The target is a helix-turn-helix protein, and the binder is a nanobody.

Target sequence: MNHVKRMLYGSLSQKYSNKEIADKLGMGVGTITKYFSRDGTPKNMTLETLYKLADMAGVVISFTFKDIPE

Starting nanobody, numbered sequentially along the chain: QVQLQESGGGLVQPGGSLRLSCAASGDVQYIVSWGWYRQSPGKQRELVATIFKFGLTLHVYSVKGRFTISRENAKNAWYLQMNSLKPEDTGVYYCHAVTNDFEESWGQGTQVTVSS

Folding the sequences together gives this model.
Amino acid sequence: MNHVKRMLYGSLSQKYSNKEIADKLGMGVGTITKYFSRDGTPKNMTLETLYKLADMAGVVISFTFKDIPE
Amino acid sequence: QVQLQESGGGLVQPGGSLRLSCAASGDVQYIVSWGWYRQSPGKQRELVATIFKFGLTLHVYSVKGRFTISRENAKNAWYLQMNSLKPEDTGVYYCHAVTNDFEESWGQGTQVTVSS
Repeated sequence: MNHVKRMLYGSLSQKYSNKEIADKLGMGVGTITKYFSRDGTPKNMTLETLYKLADMAGVVISFTFKDIPE
Repeated sequence: QVQLQESGGGLVQPGGSLRLSCAASGDVQYIVSWGWYRQSPGKQRELVATIFKFGLTLHVYSVKGRFTISRENAKNAWYLQMNSLKPEDTGVYYCHAVTNDFEESWGQGTQVTVSS
């Protein structure tokens, strides 16, 4: 998931500041920073939030159950 | 270290198709995402599509339904099938790989030109 979050952030940061991302999601800027931290400080992201980020980035997420988990 | 080589670019008319290929060599066992980016003149490189090791795929809205990314593990290769090409798809296409420790590798790029 960290690779997915990081790729979405790369797309988002081309268009939006962290403050703008936070405002669109209705959360604090500090929460945004923790989601995309490289240091591994755990901040769980709900699937709803992940889809909201993908939508903001103009990206469709697709899953196949055959490849989940592991 | 991972080395990447693209192929399959070219000149095509609107509505046409192209298939891009990326071949990886080196430490390929550590790759966890296999992707394609593109860059139009005067713009930043942007994501097109990516496959992640555990079954998640991303496509940008503008290519959903027209472009299909696929991966062939036995050959350490992945592909971008581009159908219904439009002039706005013109650009340099780069294959991209990320390892489990977040090392990124890029190909040199292949030109795709869609011109009426």

The structures here are predicted, and every verdict on binding comes from scoring those predicted interfaces, not from a measurement.

Mutant 1: F52P

The starting design served as the first current lead. The first swap, F52P, fell in CDR2. F52 packed its aromatic ring against three target residues on one helix: H3, V4 and M7.

Think of F52P as a predicted downgrade to binding, and a large one. The model could not place P52 dependably, so no new contacts can be read from it. Proline is much smaller than phenylalanine and has no aromatic ring, so the likely cost was the broad contact with the helix. The lead kept F52.

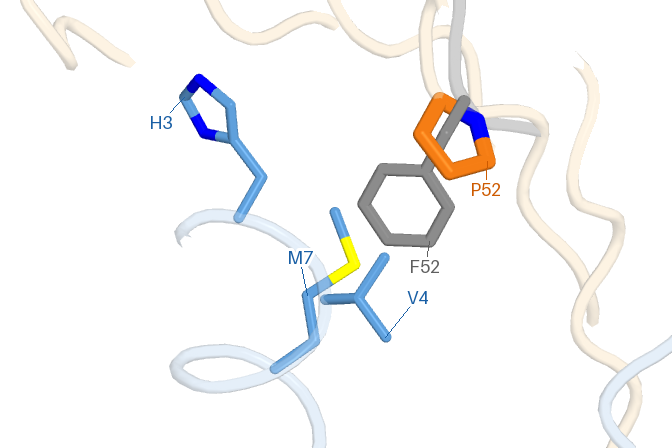
Close-up of F52P beside target residues H3, V4 and M7, with the old side chain in gray, the new one in orange and the target in blue. Each close-up shows one of several predicted models, with close polar atoms joined by dashes; only those that persist from model to model count as bonds in the text.

Mutant 2: F102Q

F102Q moved to CDR3. F102 was another aromatic residue at the interface, packing on the target's N2, H3 and R6.

The computed effect of F102Q on target engagement was a reduction relative to the current lead. Q102 had no reliable position in the model. Glutamine is polar and lacks a ring, so it was probably a poor substitute for phenylalanine's packing on this stretch of helix. The lead stayed unchanged.

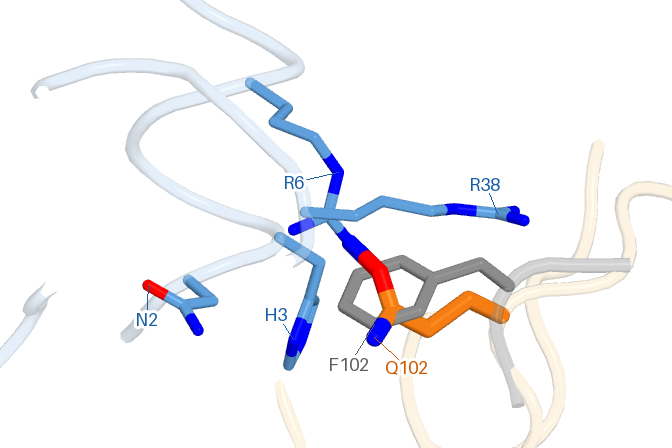
Close-up of F102Q with target residues N2, H3, R6 and R38.

Mutant 3: L56V

L56V returned to CDR2. L56 sat among hydrophobic target residues, packing on V4 from a helix and on I61 and F63 from a strand.

L56V was evaluated for its effect on binding, and the predicted call was favorable. V56 still packed on V4 and F63 but no longer on I61. The contact list therefore does not explain the gain, since it became shorter. One possibility is that the smaller valine, still hydrophobic, fit this pocket with less crowding. L56V was carried forward, and the current lead now had V56.

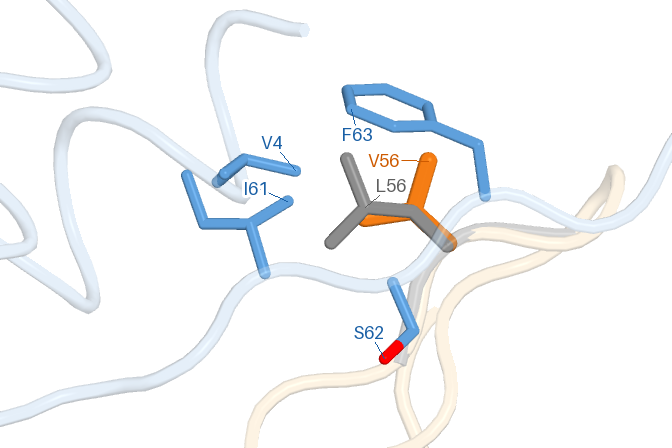
Close-up of L56V with target residues V4, I61, S62 and F63.

Mutant 4: S33N, G55F and L58M

This mutant combined three swaps: S33N in CDR1, and G55F and L58M in CDR2. S33 made only marginal contact with the target's M7. G55 formed a backbone-to-backbone hydrogen bond with T64. L58 packed on M7, V59 and I61.

The triple mutant was predicted to lose affinity for the target. N33 remained marginal. F55 kept the backbone pairing with T64, added a second backbone hydrogen bond to it, and packed on T64 and F65. M58 touched V4 and I61 but lost M7 and V59, while the binder's unchanged T50 also lost M7. The loss of contact with M7 may have outweighed what F55 gained, but the three swaps cannot be separated here. None was kept.

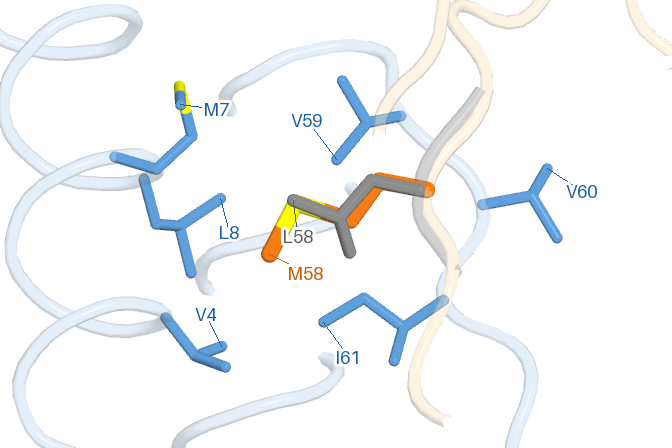
Close-up of L58M, one of the three swaps, with target residues V4, M7, L8, V59, V60 and I61.

Mutant 5: T50K

T50K tested a single CDR2 position. T50, a small residue, packed on the target's M7.

Think of T50K as a downgrade to binding, by prediction. K50 still packed on M7, but contacts elsewhere disappeared: R45's backbone hydrogen bond to Q14, L58's packing on V59 and V98's packing on H3. Lysine is long and positively charged, and fitting it beside a hydrophobic methionine may have disturbed its neighbors. T50 remained in the lead.

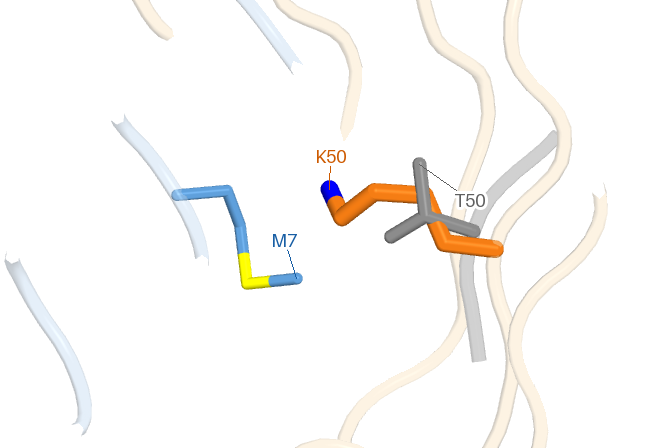
Close-up of T50K with target residue M7.

Mutant 6: F52L

F52L revisited the CDR2 phenylalanine that packed on H3, V4 and M7. This time the replacement was also hydrophobic, but it was smaller and not aromatic.

The modelled effect of F52L on target engagement was a large reduction relative to the current lead. L52 could not be placed with confidence. Leucine keeps the hydrophobic character, so the likely shortfall was the size and aromatic surface of phenylalanine. F52 stayed.

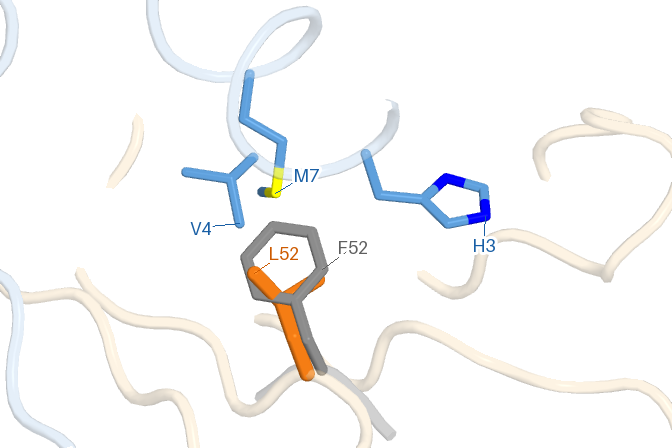
Close-up of F52L with target residues H3, V4 and M7.

Mutant 7: Y30S, S33A and T57I

Two of these swaps, Y30S and S33A, lay in CDR1, and T57I lay in CDR2. Y30 had no lasting contact with the target, S33 only grazed M7, and T57 paired with S62 through a backbone-to-backbone hydrogen bond.

The trio was evaluated for its effect on binding, and the predicted call was neutral. S30 still had no steady contact, A33 still grazed M7, and I57 kept the backbone pairing with S62. That fits the result: the old side chains contributed little, and the one clear interaction belonged to the backbone. With no gain, the lead was not replaced.

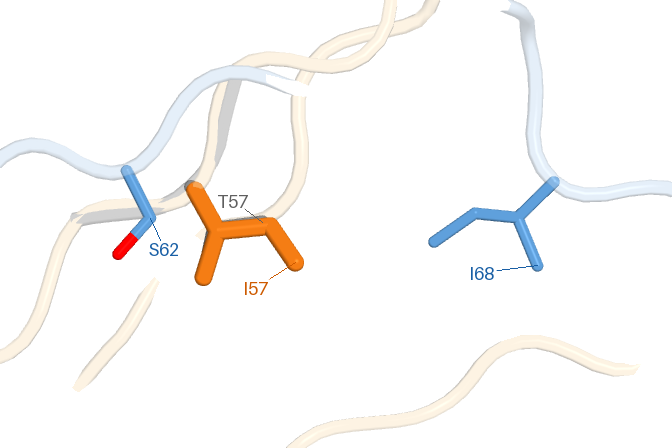
Close-up of T57I, one of the three swaps, with target residues S62 and I68.

Mutant 8: V32I

V32I enlarged a CDR1 side chain slightly. V32 packed on the target's H3.

The V32I mutant was predicted to lose affinity for the target. I32 still packed on H3, and two contacts appeared: a hydrogen bond between S33 and H3, and packing of Y61 on D55. Against these, L47 and L58 lost M7, and V56 lost V4. The bulkier isoleucine may have shifted the binder enough to weaken this hydrophobic packing. V32 was retained.

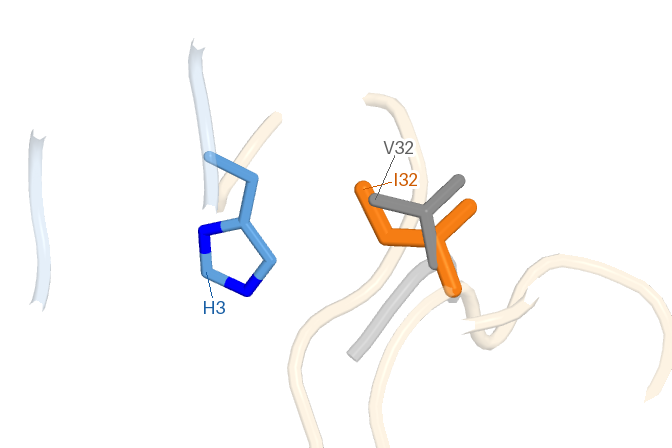
Close-up of V32I with target residue H3.

Mutant 9: H59M, H96I and F102L

This mutant joined H59M in CDR2 with H96I and F102L in CDR3. H59 paired with V60 through a backbone-to-backbone hydrogen bond, H96 had marginal contact with M7, and F102 packed on N2, H3 and R6.

Think of this combination as a predicted downgrade to binding. M59 kept the backbone pairing, I96 had no steady contact, and L102 kept only H3. Elsewhere, S33 gained a hydrogen bond to H3 and L58 gained packing on V4, but V32 lost H3, and both L47 and L58 lost M7. The smaller, non-aromatic L102 may have contributed, though the combination does not prove it. The lead stood.

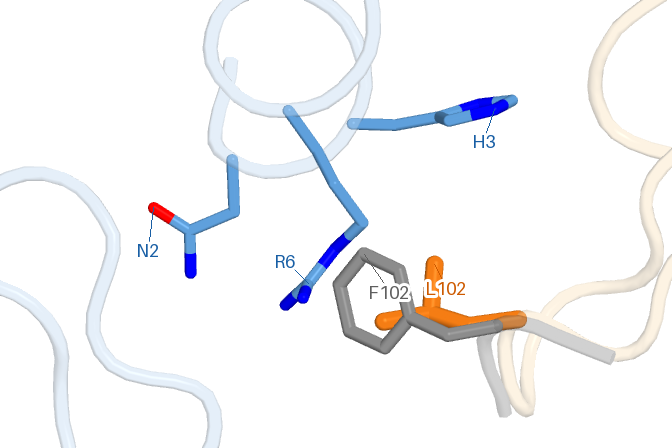
Close-up of F102L, one of the three swaps, with target residues N2, H3 and R6.

Mutant 10: L58Y, V98I and T99M

L58Y in CDR2 was combined with V98I and T99M in CDR3. L58 packed on M7, V59 and I61, V98 packed on H3, and T99 made a backbone hydrogen bond to H3.

The predicted effect of the trio on target engagement was a reduction relative to the current lead. This came despite a longer contact list for Y58, which packed on M7, L8, V59 and I61 and formed hydrogen bonds to S11 and to the backbone of M7. I98 made only marginal contact with H3 and M7, while M99 kept its backbone bond. H59 gained packing on V60, and K64 lost it. The contacts do not settle which swap was responsible, and all three were dropped.

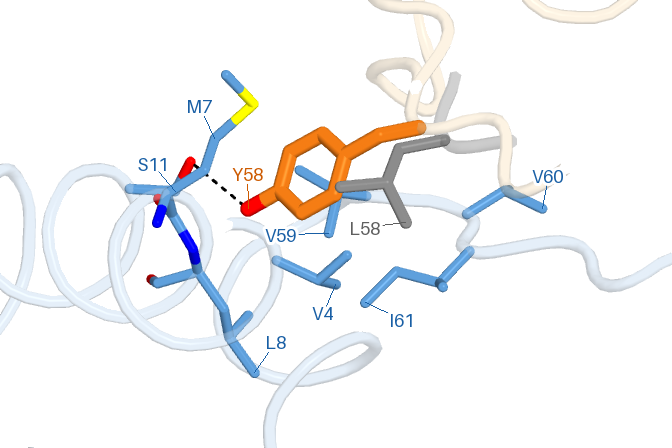
Close-up of L58Y, one of the three swaps, with target residues V4, M7, L8, S11, V59, V60 and I61.

Mutant 11: L58Q

L58Q tested position 58 alone. L58 packed on M7, V59 and I61, bridging a helix and a strand of the target.

L58Q was evaluated for its effect on binding, and the predicted call was strongly unfavorable. No trustworthy placement emerged for Q58. A polar glutamine is poorly matched to three hydrophobic neighbors, which probably accounts for the large drop. L58 remained.

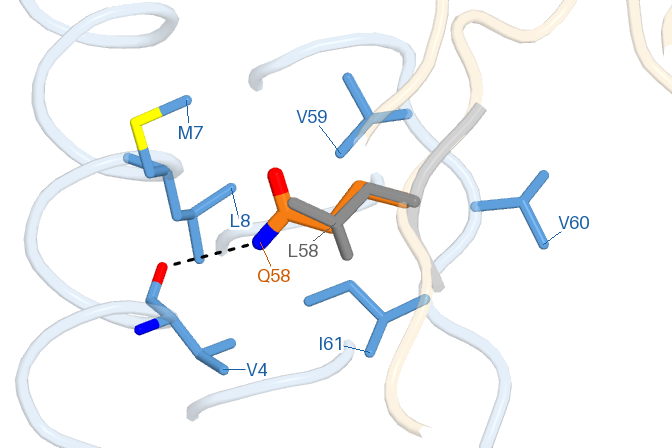
Close-up of L58Q with target residues V4, M7, L8, V59, V60 and I61.

Mutant 12: S33G

S33G removed a side chain in CDR1. S33 had only marginal contact with M7.

The S33G mutant was predicted to keep the affinity of the current lead. G33 had no steady contact with the target, while the binder's F54 gained packing on V4. Little was lost because the serine had contributed little. A neutral result did not displace the lead.

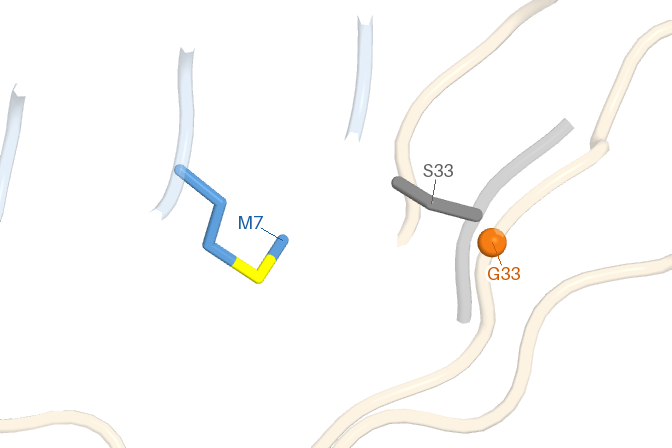
Close-up of S33G with target residue M7.

Mutant 13: T57E

T57E introduced a negative charge in CDR2. T57 met the target through its backbone pairing with S62.

Think of T57E as a neutral edit for binding, according to the model. E57 kept the same backbone pairing and gained no side-chain contact. The interaction probably tolerated the change because it did not depend on the side chain. The lead kept T57.

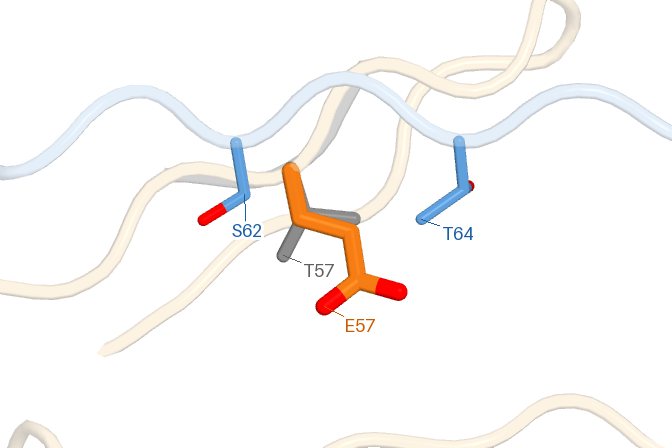
Close-up of T57E with target residues S62 and T64.

Mutant 14: H59M

H59M tested this CDR2 swap by itself. H59 made a backbone-to-backbone hydrogen bond with V60.

The predicted effect of H59M on target engagement was an improvement relative to the current lead. M59 kept the pairing with V60, and the neighboring L58 gained packing on L8. Methionine is flexible and hydrophobic, which may suit this setting better than histidine, though M59 itself showed no new contact. The result also suggests that H59M was not what held back its earlier combination with H96I and F102L. The current lead now carried V56 and M59.

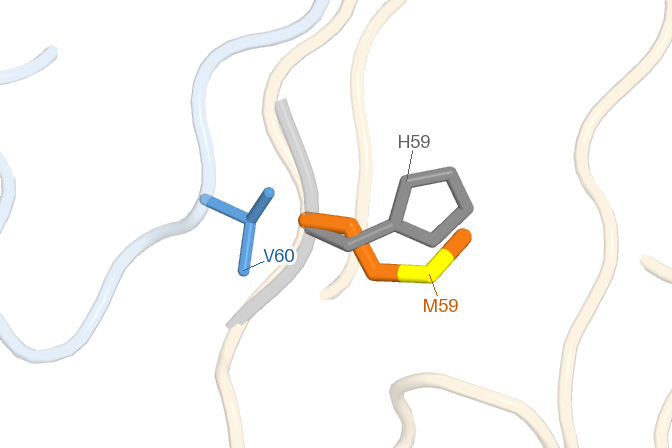
Close-up of H59M with target residue V60.

Mutant 15: L58W

L58W placed a large aromatic residue in CDR2. In the new lead, L58 packed on M7, L8, V59 and I61.

L58W was evaluated for its effect on binding, and the predicted call was strongly unfavorable. The model gave no clear position for W58. Tryptophan is hydrophobic, so polarity cannot be the main objection; its bulk is the likelier problem. L58 stayed in place.

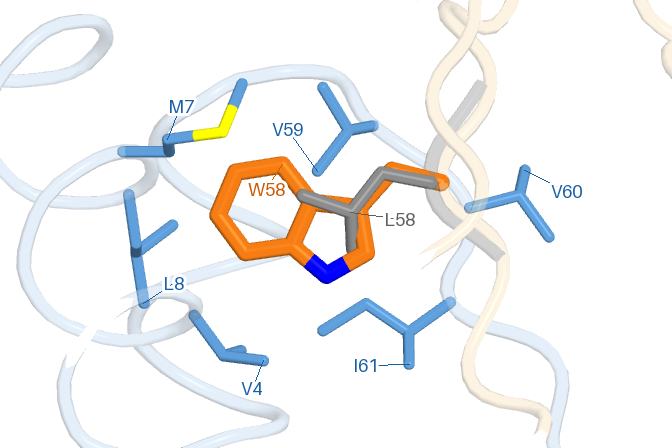
Close-up of L58W with target residues V4, M7, L8, V59, V60 and I61.

Mutant 16: T50R, F52E and V56S

All three swaps, T50R, F52E and V56S, lay in CDR2. T50 packed on M7, F52 on H3, V4 and M7, and V56 on V4 and F63.

The triple mutant was predicted to lose affinity for the target, by a large margin. None of the three new residues could be placed confidently. Together they put two charged side chains and a small polar one where the binder had met a largely hydrophobic surface, a plausible cause of the loss. Their separate shares are unknown. The lead was unchanged.

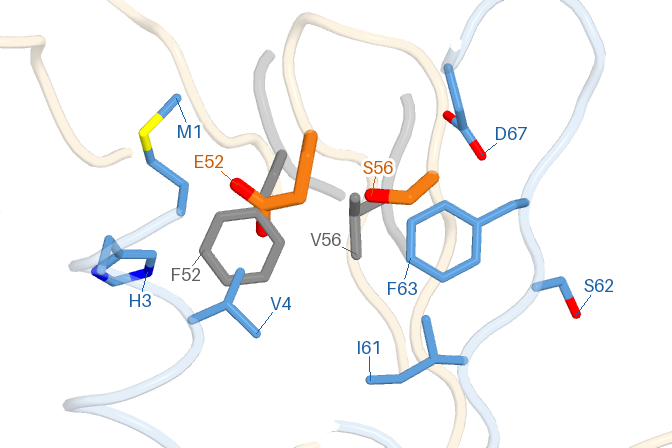
Close-up of V56S and F52E, two of the three swaps, with target residues M1, H3, V4, I61, S62, F63 and D67.

Mutant 17: F52L

F52L was tried again, now on the lead containing M59. F52 still packed on H3, V4 and M7.

Think of F52L as a downgrade to binding in this setting too, with a large predicted loss. This time L52 was placed, and it packed on the same three residues. However, L47 lost M7, V56 lost V4, and L58 lost L8. Naming the same partners did not make the contacts equal: the smaller leucine probably filled the space less well. F52 was kept.

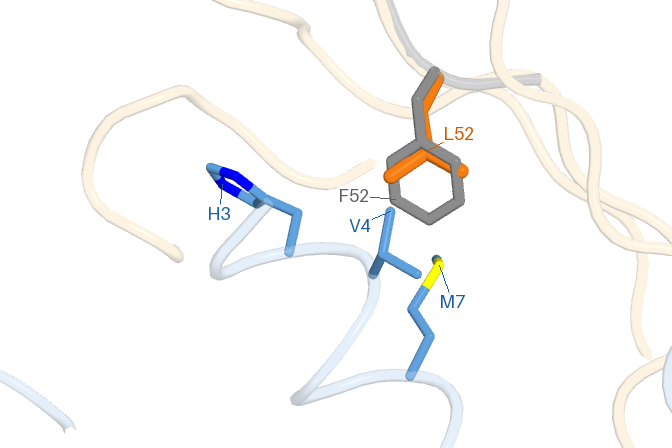
Close-up of F52L on the updated lead, with target residues H3, V4 and M7.

Mutant 18: T57F, L58M and N100K

This mutant combined T57F and L58M in CDR2 with N100K in CDR3. T57 paired with S62 through the backbone, L58 packed on M7, L8, V59 and I61, and N100 had marginal contact with H3.

The predicted effect of the trio on target engagement was an improvement relative to the current lead. F57 kept the backbone pairing and added packing on S62. M58 held all four of L58's partners and added V4. K100 remained marginal, G55 gained a second backbone hydrogen bond to T64, and L47 lost M7. The added hydrophobic packing may have helped, but credit cannot be divided among the swaps. All three were carried forward.

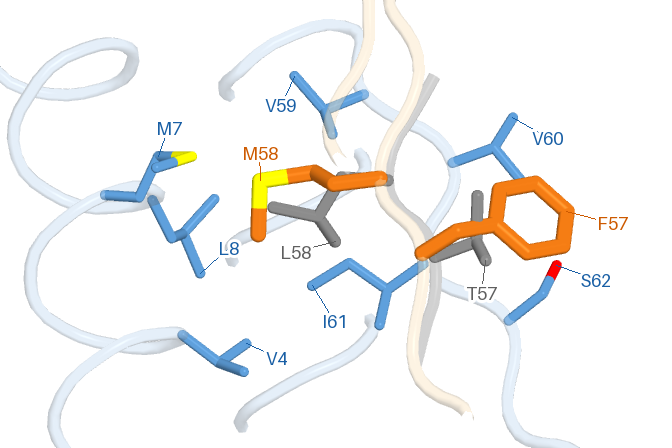
Close-up of L58M and T57F, two of the three swaps, with target residues V4, M7, L8, V59, V60, I61 and S62.

The best design

This last mutant was the overall best. It combined L56V, T57F, L58M, H59M and N100K, and it was predicted to be far better than the starting design, with moderate confidence in its modelled interface.

Final nanobody: QVQLQESGGGLVQPGGSLRLSCAASGDVQYIVSWGWYRQSPGKQRELVATIFKFGVFMMVYSVKGRFTISRENAKNAWYLQMNSLKPEDTGVYYCHAVTKDFEESWGQGTQVTVSS

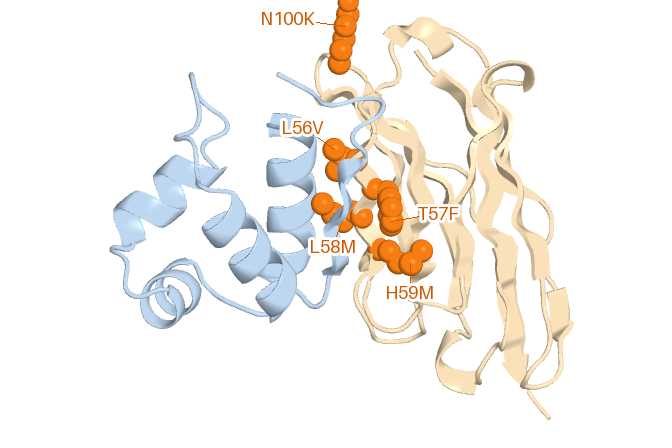
The whole final complex, with the target in pale blue, the binder in pale orange and the side chains that differ from the start shown as orange spheres.

What this target wants from a binder

The predictions favor a hydrophobic CDR2 set against the target's helix residues H3, V4, M7 and L8 and its strand residues V59, I61 and F63. Position 52 should stay phenylalanine. Proline and leucine both brought large predicted losses, leucine on two different leads, and glutamate was part of another failure. Position 58 wants a flexible hydrophobic side chain of medium size. Leucine served well, and methionine belonged to both a losing and a winning combination, so its own effect is unresolved. Glutamine and tryptophan failed badly alone, and tyrosine appeared in a losing trio.

At position 56, valine was favored over leucine. At position 50, a small threonine is the safer choice: lysine was unfavorable alone, and arginine appeared only in a failed combination. In CDR1, valine at 32 was preferred to isoleucine, while position 33 tolerated glycine. In CDR3, F102 merits protection, since glutamine weakened predicted binding and leucine was part of a losing trio.

Positions 55, 57 and 59 pair with the target's T64, S62 and V60 through their backbones. That leaves some side-chain freedom at 57, where glutamate was neutral and phenylalanine was part of a gain. It does not make every side chain equivalent, because methionine at 59 was favored over histidine. The main things to avoid are charge at position 50, polarity or excessive bulk at 58, and any loss of the aromatic ring at 52.